# Interface determinants in a helical minibinder against heme oxygenase

The target is a bacterial heme oxygenase, from the Bacteroidota, a member of the enzyme family that breaks down heme. Every structure and every binding outcome described here is computed, not measured in a laboratory.

Target sequence: MVLEKVRLATAENHQYLEAQLLPYLEHIDTKDQYGTLLNAFYGYIHPVQELIHSNIDTTVVPDIQKRRNAALILGDLDSLGLPLSNERSTSLPAISDHASAMGALYVLEGSTLGGKIISKKIADRLNITEGLLFFRGYGSETGPMWKDFTQYLEHPANQEHAEKLAYTASETFRLFGTWFENQLSIVKQS

Starting binder sequence: EDEEEDEDEQYRLLLKFTFFIIDIFDEYSEEFEKYFSGDDFLTDEEFKELAALVRRIMRRRERQ

In silico complex, binder last:
């Protein structure tokens, strides 16, 4: 199964991303810190999504237009009165065809599964009810959206190029982690 | 099994879970459905229940 191959191939770089992100998430106490987190996500996910949308085969992922978009972060920042950073990652996974786009999309879609946990904690700690749309993700549709996505992963087109798909997913995690290492350590200077 | 877990410890467990949920979500989908098919946000009680569920799953997997 493509899902099992991708999961195994990405485990190490997934853990690397966690190591950069979890300490920050555990200690968020202010809106400014949350704004930094939102901007760090936007600066990576936005350019990655542009590449995904330029390369994804919409017959394999027919609901691509319903998938979570980094543009939600713009609304979240605005609703909290927080500035949008101009910082964007220029170290991006190599996305040049459907298989590489699908691998990057796996990472972005997998990140939605924990969004209810993250949004709950942020809402409680900052005492806010707005600015949570990106992390909320699909809300009540989180399970169904993930099930549909894993069915798309098993499409014959993805099975045929599973090695490239898995490689790109792993690189997407790795470069996300190096970006967070840079951006979350720089954040206090703004 | 019965000692009250503080909220920071529950949060730390669930944050680690957010990055491993891909590994176990399909295996335990019926158990997770309550928390991921309801309202957009978790209640305080659902948060506690989910932390307890994740802890049981992780202990079970460590014994295997």
């Amino acid at each position: 199964m493509v899902l099992e191959k991708v999961r195994l191939a990405t485990a190490e770089n997934h853990q690397y991303l966690e190591a950069q992100l979890l300490p920050y998430l555990e200690h968020i106490d202010t809106k400014d810190q949350y704004g930094t987190l939102l901007n760090a996500f936007y600066g990576y996910i936005h350019p990655v999504q542009e590449l995904i949308h330029s390369n994804i085969d919409t017959t394999v992922v027919p609901d691509i237009q319903k998938r979570r978009n980094a543009a939600l972060i713009l609304g979240d920042l605005d609703s909290l009165g927080l500035p949008l950073s101009n910082e964007r990652s220029t170290s991006l996974p190599a996305i040049s065809d459907h298989a590489s786009a699908m691998g990057a999309l796996y990472v972005l879609e997998g990140s939605t599964l924990g969004g209810k946990i993250i949004s709950k904690k942020i809402a409680d700690r900052l005492n806010i009810t707005e600015g949570l749309l990106f992390f909320r993700g699909y809300g009540s549709e989180t399970g169904p959206m993930w099930k549909d996505f894993t069915q798309y992963l098993e499409h014959p087109a993805n099975q045929e190029h599973a090695e490239k798909l898995a490689y790109t997913a792993s690189e997407t995690f790795r470069l996300f982690g190096t970006w967070f290492e840079n951006q979350l350590s720089i954040v206090k200077q703004s | 099994e019965d000692e009250e877990e503080d909220e920071d410890e529950q949060y730390r467990l669930l944050l680690k879970f957010t990055f491993f949920i891909i590994d176990i979500f399909d295996e335990y989908s019926e158990e997770f459905e309550k928390y991921f098919s309801g309202d957009d946000f978790l209640t305080d009680e659902e948060f506690k229940e989910l932390a307890a569920l994740v802890r049981r799953i992780m202990r079970r997997r460590e014994r295997q």

The site is mostly helical. Its centre is an apolar strip, with Leu22, Leu25, Leu113, Ile117 and Ile118, and around it lies a largely basic rim of Arg7, Lys116, Lys120, Lys121, Arg125, Arg136 and Lys147. Acidic residues, among them Glu18, Glu26 and Asp124, interrupt that rim. The binder has 64 residues in three helices. Helix 1 lies along the strip, helix 2 and the loop after it reach target residues 139 to 143, and helix 3 passes near Lys120. Each variant below is compared with the working design, which changes only when an edit is carried forward.

## 1. I22P

Ile22 sits in helix 1 of the binder and packs against the target's Arg7, Tyr106, Gly110 and Trp146. The edit replaces it with proline.

The I22P variant is predicted to engage the target more strongly than the working design, and it is carried forward. Pro22 packs on target Gly110, Leu113 and Trp146, and its backbone hydrogen-bonds to Arg7. Binder Phe36 also gains packing on Leu113 and Lys116. Proline is often costly within a helix, but here its compact apolar ring probably suits the aromatic face of Trp146.

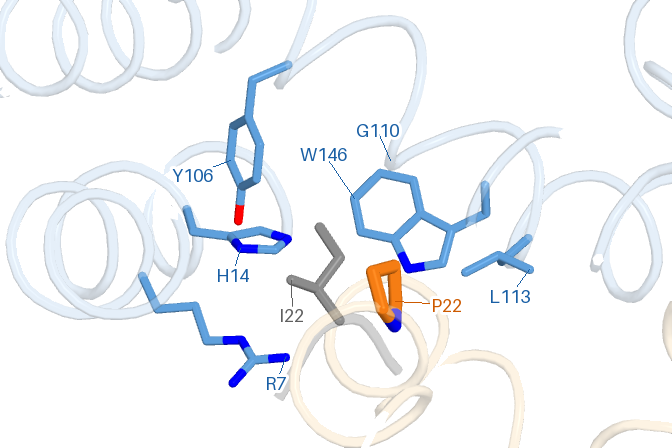
I22P, with the old side chain in gray, the new one in orange and target residues in blue, including Arg7, Leu113 and Trp146. Throughout, dashed lines are the polar contacts of just the one model drawn; a bond that most other predictions lack is treated as absent in the text.

## 2. Y35H

Tyr35 opens helix 2, where its backbone hydrogen-bonds to the target's Lys116. Histidine takes its place.

With Y35H in place, the binder plausibly binds the target worse, according to the prediction, and the working design stands. His35 has only marginal contact with Lys116, and neighbouring Phe36 loses its backbone pairing with target Thr142 and Gly143. New contacts in helix 1, including a salt bridge from Asp8 to Lys121, do not appear to compensate. Histidine is smaller and more polar than tyrosine, and can carry a positive charge, which may suit a site beside a lysine poorly.

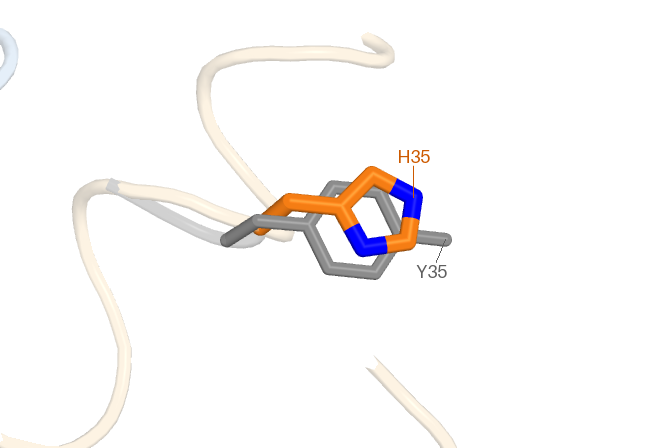
Y35H in the binder, with no target residue close enough to be drawn.

## 3. F25Y + F47I

Phe25, in helix 1, packs on the target's Leu113, Gly143 and Trp146. Phe47, in helix 3, packs on Lys120. The variant makes them tyrosine and isoleucine.

As a result of F25Y + F47I, predicted affinity increases, and both edits join the working design. Tyr25 keeps all its earlier packing and adds target Lys147, while Ile47 still covers Lys120. Elsewhere, binder Tyr11 gains packing on Ile117 but gives up a hydrogen bond to Asp124. Tyrosine probably suits position 25 because it stays aromatic while offering a polar group near a lysine. The two edits are not separated, so neither can claim the gain.

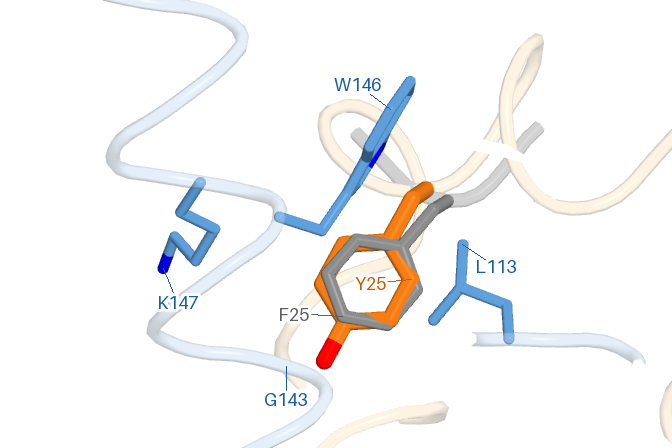
F25Y, shown with target residues Leu113, Gly143, Trp146 and Lys147.

## 4. T18I + D23E + F36Y

Thr18 and Asp23 lie in helix 1. The first hydrogen-bonds to the target's Glu18 and packs on Gly114; the second packs on Arg7 and hydrogen-bonds to it through its backbone. Phe36, in helix 2, packs on Leu113, Lys116 and Thr142, with backbone pairing to Thr142 and Gly143. They become isoleucine, glutamate and tyrosine.

The triple variant is predicted to engage the target more strongly than the working design did, and all three edits are kept. Ile18 trades the hydrogen bond for packing on target Ile118. Glu23 still packs on Arg7, which also gains a salt bridge from binder Asp26. Tyr36 retains its packing and adds a side-chain hydrogen bond to the backbone of Leu113. More apolar cover at 18 and an added polar contact at 36 are plausible contributors, though the trial cannot rank them.

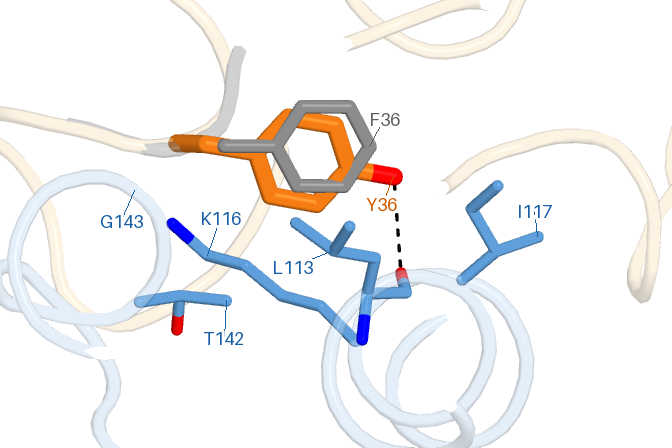
F36Y, shown with target residues Leu113, Lys116, Ile117, Thr142 and Gly143.

## 5. D39S

Asp39 is in the loop after helix 2, and its backbone hydrogen-bonds to the target's Lys116. The edit is to serine.

With D39S in place, the binder plausibly binds the target about the same, as far as the prediction can tell, and aspartate is retained. Ser39 keeps the backbone bond to Lys116 and adds backbone pairing with target Ser140. Since the backbone supplies the contact in both versions, the side chain probably matters little.

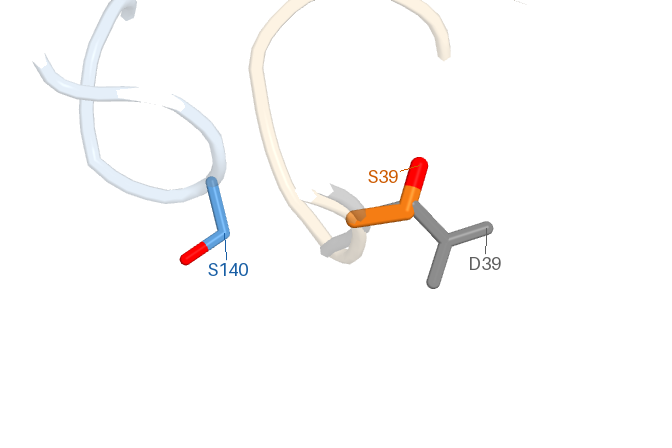
D39S, shown with target residue Ser140.

## 6. L15K + L42V

In the working design, Leu15 of helix 1 packs on the target's Lys121, and Leu42, in the loop before helix 3, packs on Lys116, Ile117 and Lys120. Lysine replaces the first and valine the second.

As a result of L15K + L42V, predicted affinity decreases sharply, and neither edit is kept. The model cannot place this variant reliably on the target, so there are no new contacts to interpret. Lys15 would bring a positive charge towards Lys121, a likely source of repulsion, but the share due to Val42 is unknown.

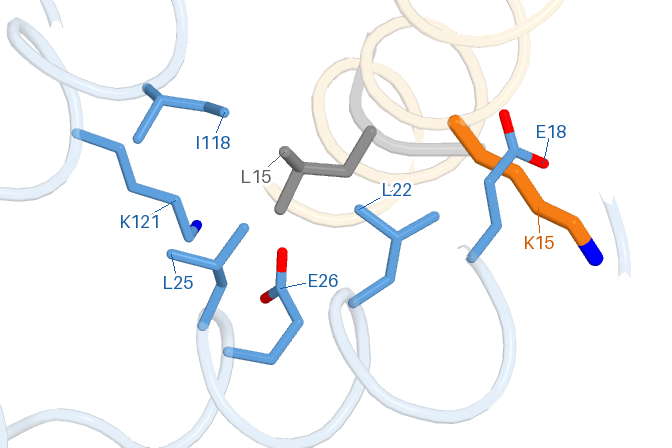
L15K, shown with target residues including Leu22, Leu25, Glu26 and Lys121.

## 7. L15F + Y36H

Leu15 again starts from its packing on target Lys121. Tyr36 packs on Leu113, Lys116 and Thr142, hydrogen-bonds through its side chain to the backbone of Leu113, and pairs through its backbone with Gly143. The edits are to phenylalanine and histidine.

The L15F + Y36H variant is predicted to engage the target less strongly than the working design, which is unchanged. Phe15 spreads over target Leu22, Leu25, Ile117, Ile118 and Lys121, yet His36 keeps only its packing on Thr142. Binder Tyr11 also loses its hydrogen bond to Asp124. The losses around position 36 may outweigh the broader packing at 15, but the pair is not resolved.

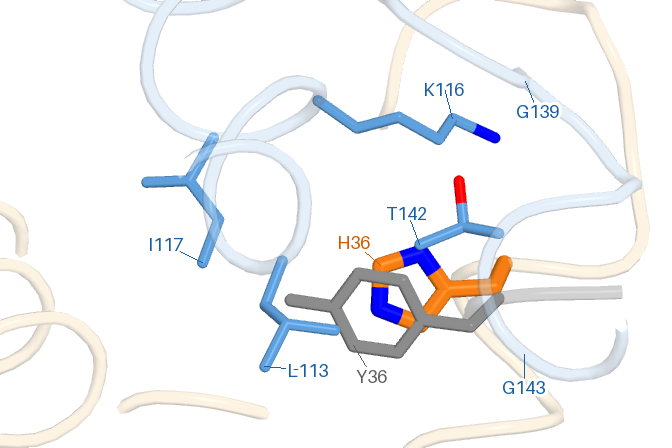
Y36H, shown with target residues including Leu113, Lys116, Thr142 and Gly143.

## 8. L15M

Here Leu15, packed on the target's Lys121, is changed alone, to methionine.

With L15M in place, the binder is predicted to bind the target about equally well, and leucine stays. Met15 remains on Lys121 and also reaches Ile118, while binder Ile18 moves its packing from Ile118 to Ile117. Both side chains are apolar and similar in size, which probably explains the small effect.

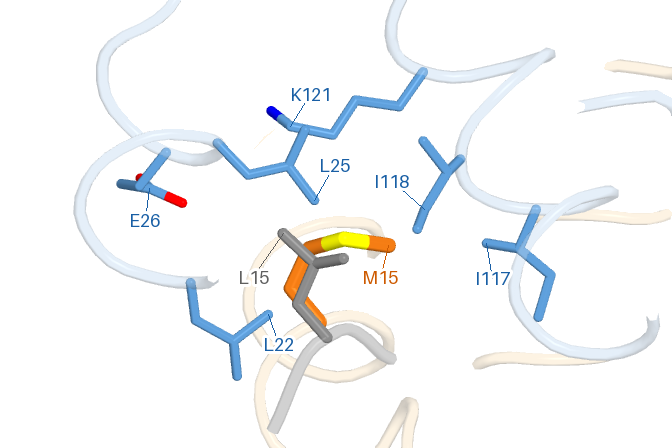
L15M, shown with target residues including Leu22, Ile117, Ile118 and Lys121.

## 9. Y11W + F41Y + T43Y

Tyr11, in helix 1, packs on the target's Ile117, Lys120 and Lys121 and hydrogen-bonds to Asp124. In the loop before helix 3, Phe41 packs on Leu132 and Arg136, and Thr43 only grazes Lys120. The variant has tryptophan at 11 and tyrosine at both loop positions.

As a result of the three edits, predicted affinity falls by a large margin, and none is kept. Trp11 preserves the packing but not the hydrogen bond to Asp124. Tyr41 leaves Leu132 and Arg136 for a slight contact with Lys116, and Tyr43 does no more than Thr43 did. The loss of contacts at 11 and 41 is a plausible cause, without showing which matters more.

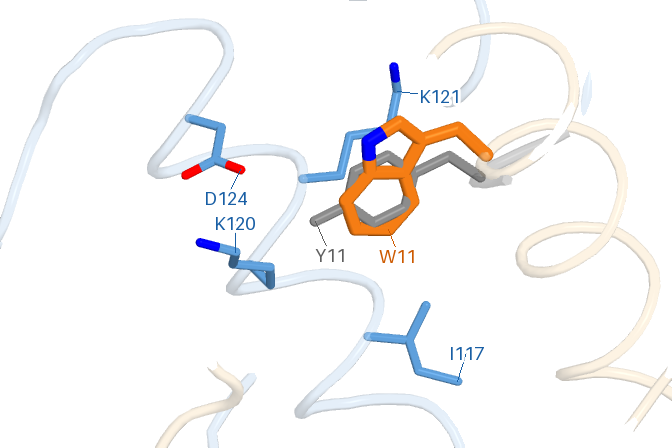
Y11W, shown with target residues Ile117, Lys120, Lys121 and Asp124.

## 10. Y11Q + F19Y + L42D

Tyr11 and Leu42 start from the contacts already described, both including the target's Ile117. Phe19, in helix 1, packs on His14, Glu18 and Leu21. They become glutamine, tyrosine and aspartate.

This variant is predicted to engage the target far less strongly than the working design, which stands. No dependable placement emerges, so individual contacts cannot be read. All three edits add polarity or charge where the binder had been covering partly apolar ground, a likely but unseparated cause.

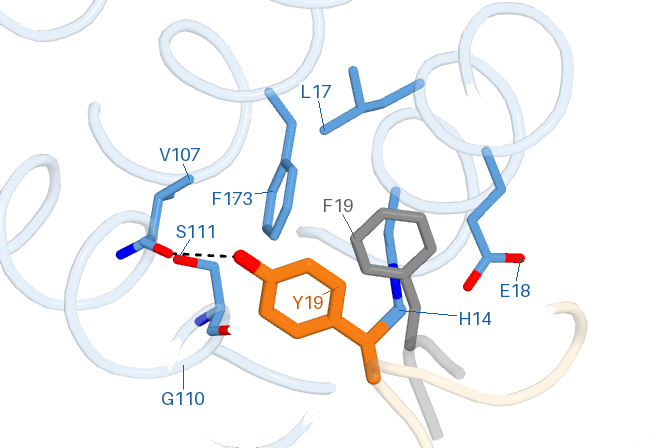
F19Y, shown with target residues including His14, Glu18, Gly110 and Phe173.

## 11. Y11G + I18Q

Tyr11 has its packing on the target's Ile117, Lys120 and Lys121 and its bond to Asp124. Ile18 packs on Gly114 and Ile118. Glycine and glutamine replace them.

With both edits in place, the binder plausibly binds the target much worse, by prediction, and neither is adopted. Gly11 makes no lasting contact, and Gln18 keeps Gly114 but loses Ile118. Binder Asp26 also loses a hydrogen bond to Trp146. Removing one side chain and making another polar probably weakens the helix 1 face, in proportions this trial cannot give.

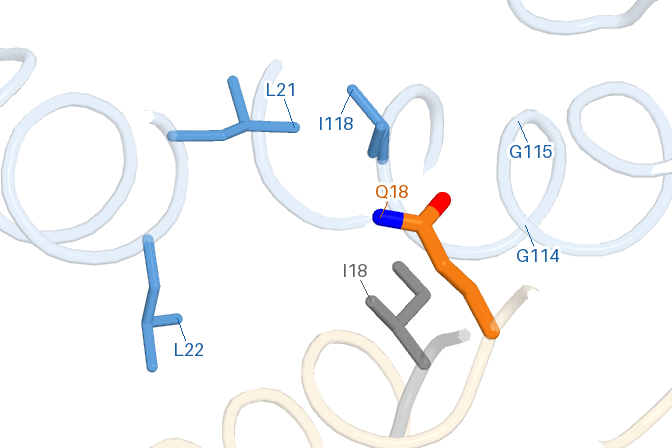
I18Q, shown with target residues including Leu22, Gly114 and Ile118.

## 12. D44E

Asp44, at the start of helix 3, forms a salt bridge with the target's Lys120, although it also lies near the like-charged Asp124. The edit is to glutamate.

As a result of D44E, predicted affinity decreases, and aspartate remains. Glu44 has little contact with Lys120, and the salt bridge is gone. The charge is unchanged, so the longer side chain probably fits this spot less well.

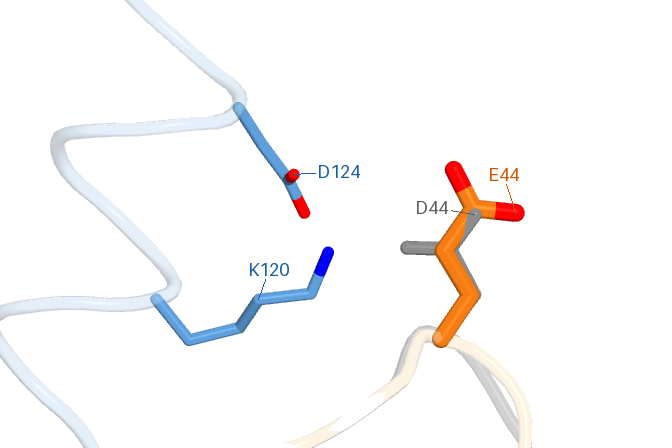
D44E, shown with target residues Lys120 and Asp124.

## 13. Y11V + F41M

Tyr11 again begins with its three packing partners and the target's Asp124, and Phe41 with Leu132 and Arg136. Valine and methionine are introduced.

The Y11V + F41M variant is predicted to engage the target less strongly than the working design, which is retained. Val11 packs only on Lys121. Met41 shifts to Ser119 and Lys120, abandoning Leu132 and Arg136. Around Arg7, binder Glu23 gains a salt bridge as Asp26 loses one. Both new side chains lack an aromatic ring, which may explain the poorer cover, but the effects are joined.

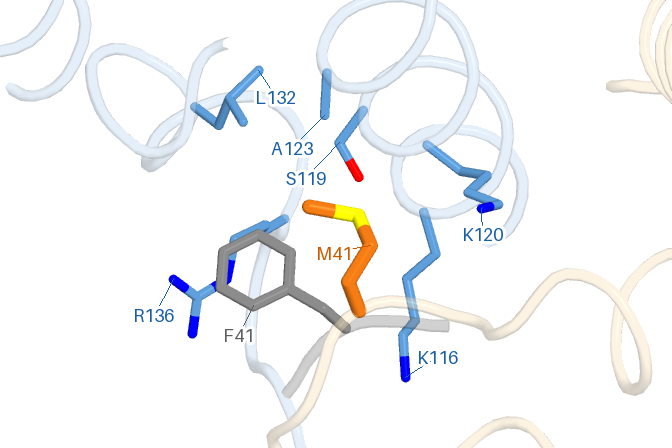
F41M, shown with target residues including Ser119, Lys120, Leu132 and Arg136.

## 14. F19Y + L42N

Phe19 packs on the target's His14, Glu18 and Leu21, and Leu42 on Lys116, Ile117 and Lys120. The edits are to tyrosine and asparagine.

With F19Y + L42N in place, the binder is predicted to bind the target much worse, and the working design is unchanged. The whole pose shifts. Tyr19 now packs on His14, Tyr106, Gly110 and Phe173, while Asn42 has only slight contact with Lys116 and Lys120. Asparagine is a poor substitute for leucine beside Ile117, a plausible factor, though Tyr19 may contribute as much.

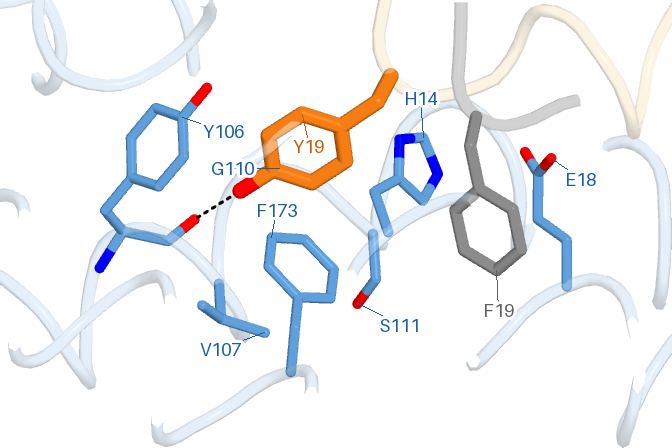
F19Y, shown with target residues including His14, Tyr106, Gly110 and Phe173.

## 15. F19G

Phe19, with its packing on the target's His14, Glu18 and Leu21, is now changed alone, to glycine.

As a result of F19G, predicted affinity increases, and glycine enters the working design. Gly19 loses the side-chain packing and instead hydrogen-bonds through its backbone to target Glu18. Binder Pro22 loses its backbone bond to Arg7. The contacts do not fully explain the gain; perhaps removing a bulky side chain lets the helix sit more comfortably here.

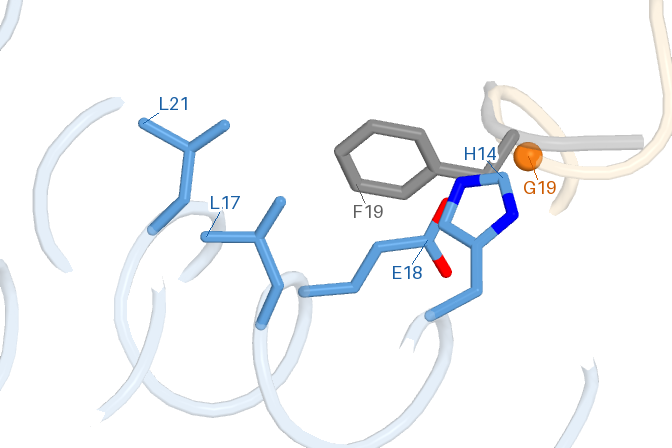
F19G, shown with target residues His14, Leu17, Glu18 and Leu21.

## 16. L50F + M58R

Both positions are in helix 3. Leu50 packs on the target's Ile117, while Met58 has no lasting contact. They become phenylalanine and arginine.

The L50F + M58R variant is predicted to engage the target far less strongly than the working design, and neither edit is kept. Phe50 still packs on Ile117, and Arg58 touches nothing. The visible losses lie elsewhere: binder Asp40 gives up its salt bridge with Arg136, and Tyr36 its backbone pairing with Gly143. A bulkier residue at 50 might disturb the neighbouring loop, but the contacts do not settle the cause.

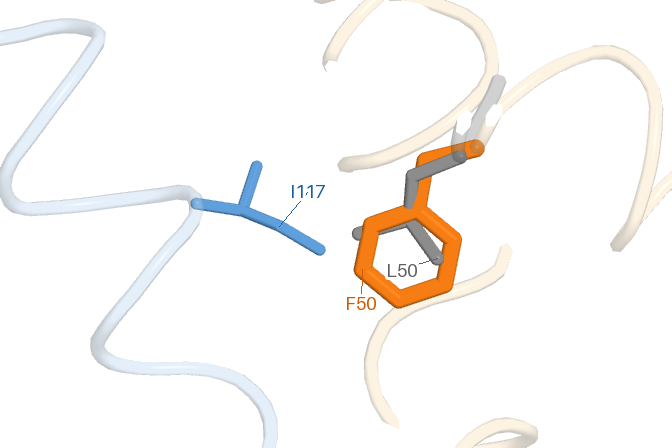
L50F, shown with target residue Ile117.

## 17. P22D + G38Q + L50Y

Pro22 packs on the target's Leu113 and Trp146, Gly38 of the loop touches Ser140 lightly, and Leu50 packs on Ile117. Aspartate, glutamine and tyrosine replace them.

With these edits in place, the binder plausibly binds the target worse, the prediction suggests, and none is carried forward. Asp22 gains a salt bridge with Arg7 and stays on Trp146 but loses Leu113. Gln38 adds backbone hydrogen bonds with Lys116 and Ser140, and Tyr50 still packs on Ile117. Binder Tyr11, however, loses its bond to Asp124. The new charge at 22 may not repay the lost apolar contact, though the three edits remain entangled.

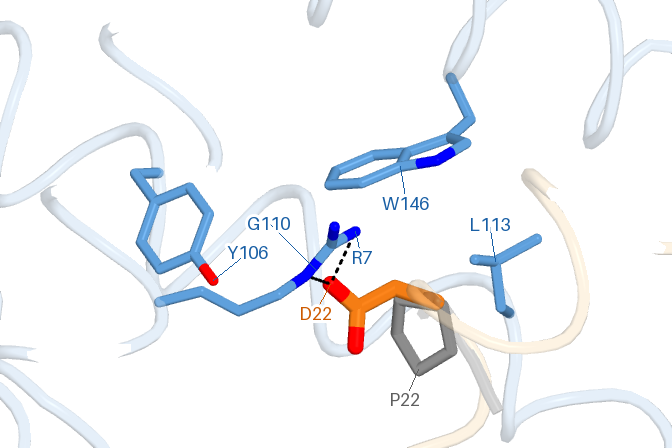
P22D, shown with target residues including Arg7, Leu113 and Trp146.

## 18. Y11D + Y36L + F41Q

Tyr11 and Phe41 keep the contacts described above. Tyr36 packs on the target's Leu113, Lys116 and Thr142, hydrogen-bonds to the backbone of Leu113, and pairs through its backbone with Thr142 and Gly143. The edits are to aspartate, leucine and glutamine.

As a result of the three edits, predicted affinity drops by a wide margin, and the working design stands. Asp11 forms a salt bridge with Lys121 but no longer reaches Ile117 or Lys120. Leu36 makes only faint contacts and loses its hydrogen bonds, and Gln41 moves to Lys120. One new salt bridge probably cannot replace the aromatic cover lost at three positions.

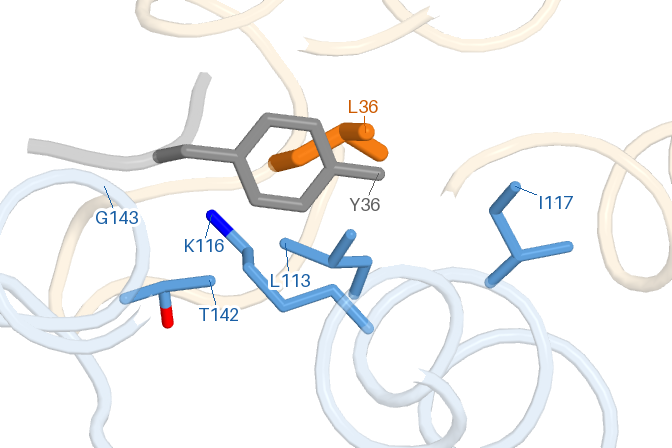
Y36L, shown with target residues including Leu113, Lys116, Thr142 and Gly143.

## The resulting design

The best design is the one reached with F19G. It differs from the start by T18I, F19G, I22P, D23E, F25Y, F36Y and F47I, and is predicted to bind far better than the start.

Final binder sequence: EDEEEDEDEQYRLLLKFIGFIPEIYDEYSEEFEKYYSGDDFLTDEEIKELAALVRRIMRRRERQ

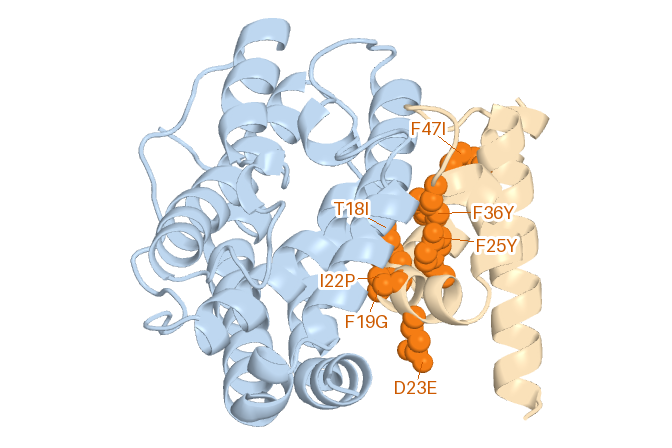
The whole final complex, with the target in pale blue, the binder in pale orange and the side chains that differ from the start as orange spheres.

## What this target wants from a binder

The predictions favor a mostly apolar helix 1 with tyrosines at chosen points. At 22, proline beside Leu113 and Trp146 has the clearest support, since it was tested alone. At 19, glycine is favored over phenylalanine, also on its own evidence. Position 15 should stay apolar: methionine matches leucine, while lysine appears only in a failed pair. Isoleucine at 18 and tyrosine at 25 belong to improved combinations, so their separate worth is less certain.

Tyr11 deserves protection. Tryptophan, glutamine, glycine, valine and aspartate all accompany predicted losses, though always alongside other edits. Its mix of packing and a hydrogen bond to Asp124 is not reproduced by any of them. Tyr36 has a similar double role against Leu113, and histidine or leucine there also comes with losses. Tyr35 is better supported, because histidine was tested alone.

In the loop, the predictions favor keeping Phe41 over Leu132 and Arg136, and Leu42 over Ile117 and its flanking lysines, again from combined edits only. Position 39 is tolerant, because its backbone makes the contact. In helix 3, Asp44 suits Lys120 and should not be lengthened to glutamate; Leu50 is the safer choice beside Ile117, and Ile47 is acceptable on Lys120.

The basic rim invites acidic partners, but the predictions favor placing them precisely. What to avoid is positive charge near Lys121, polar replacements over the apolar strip, and a new salt bridge bought by giving up established packing.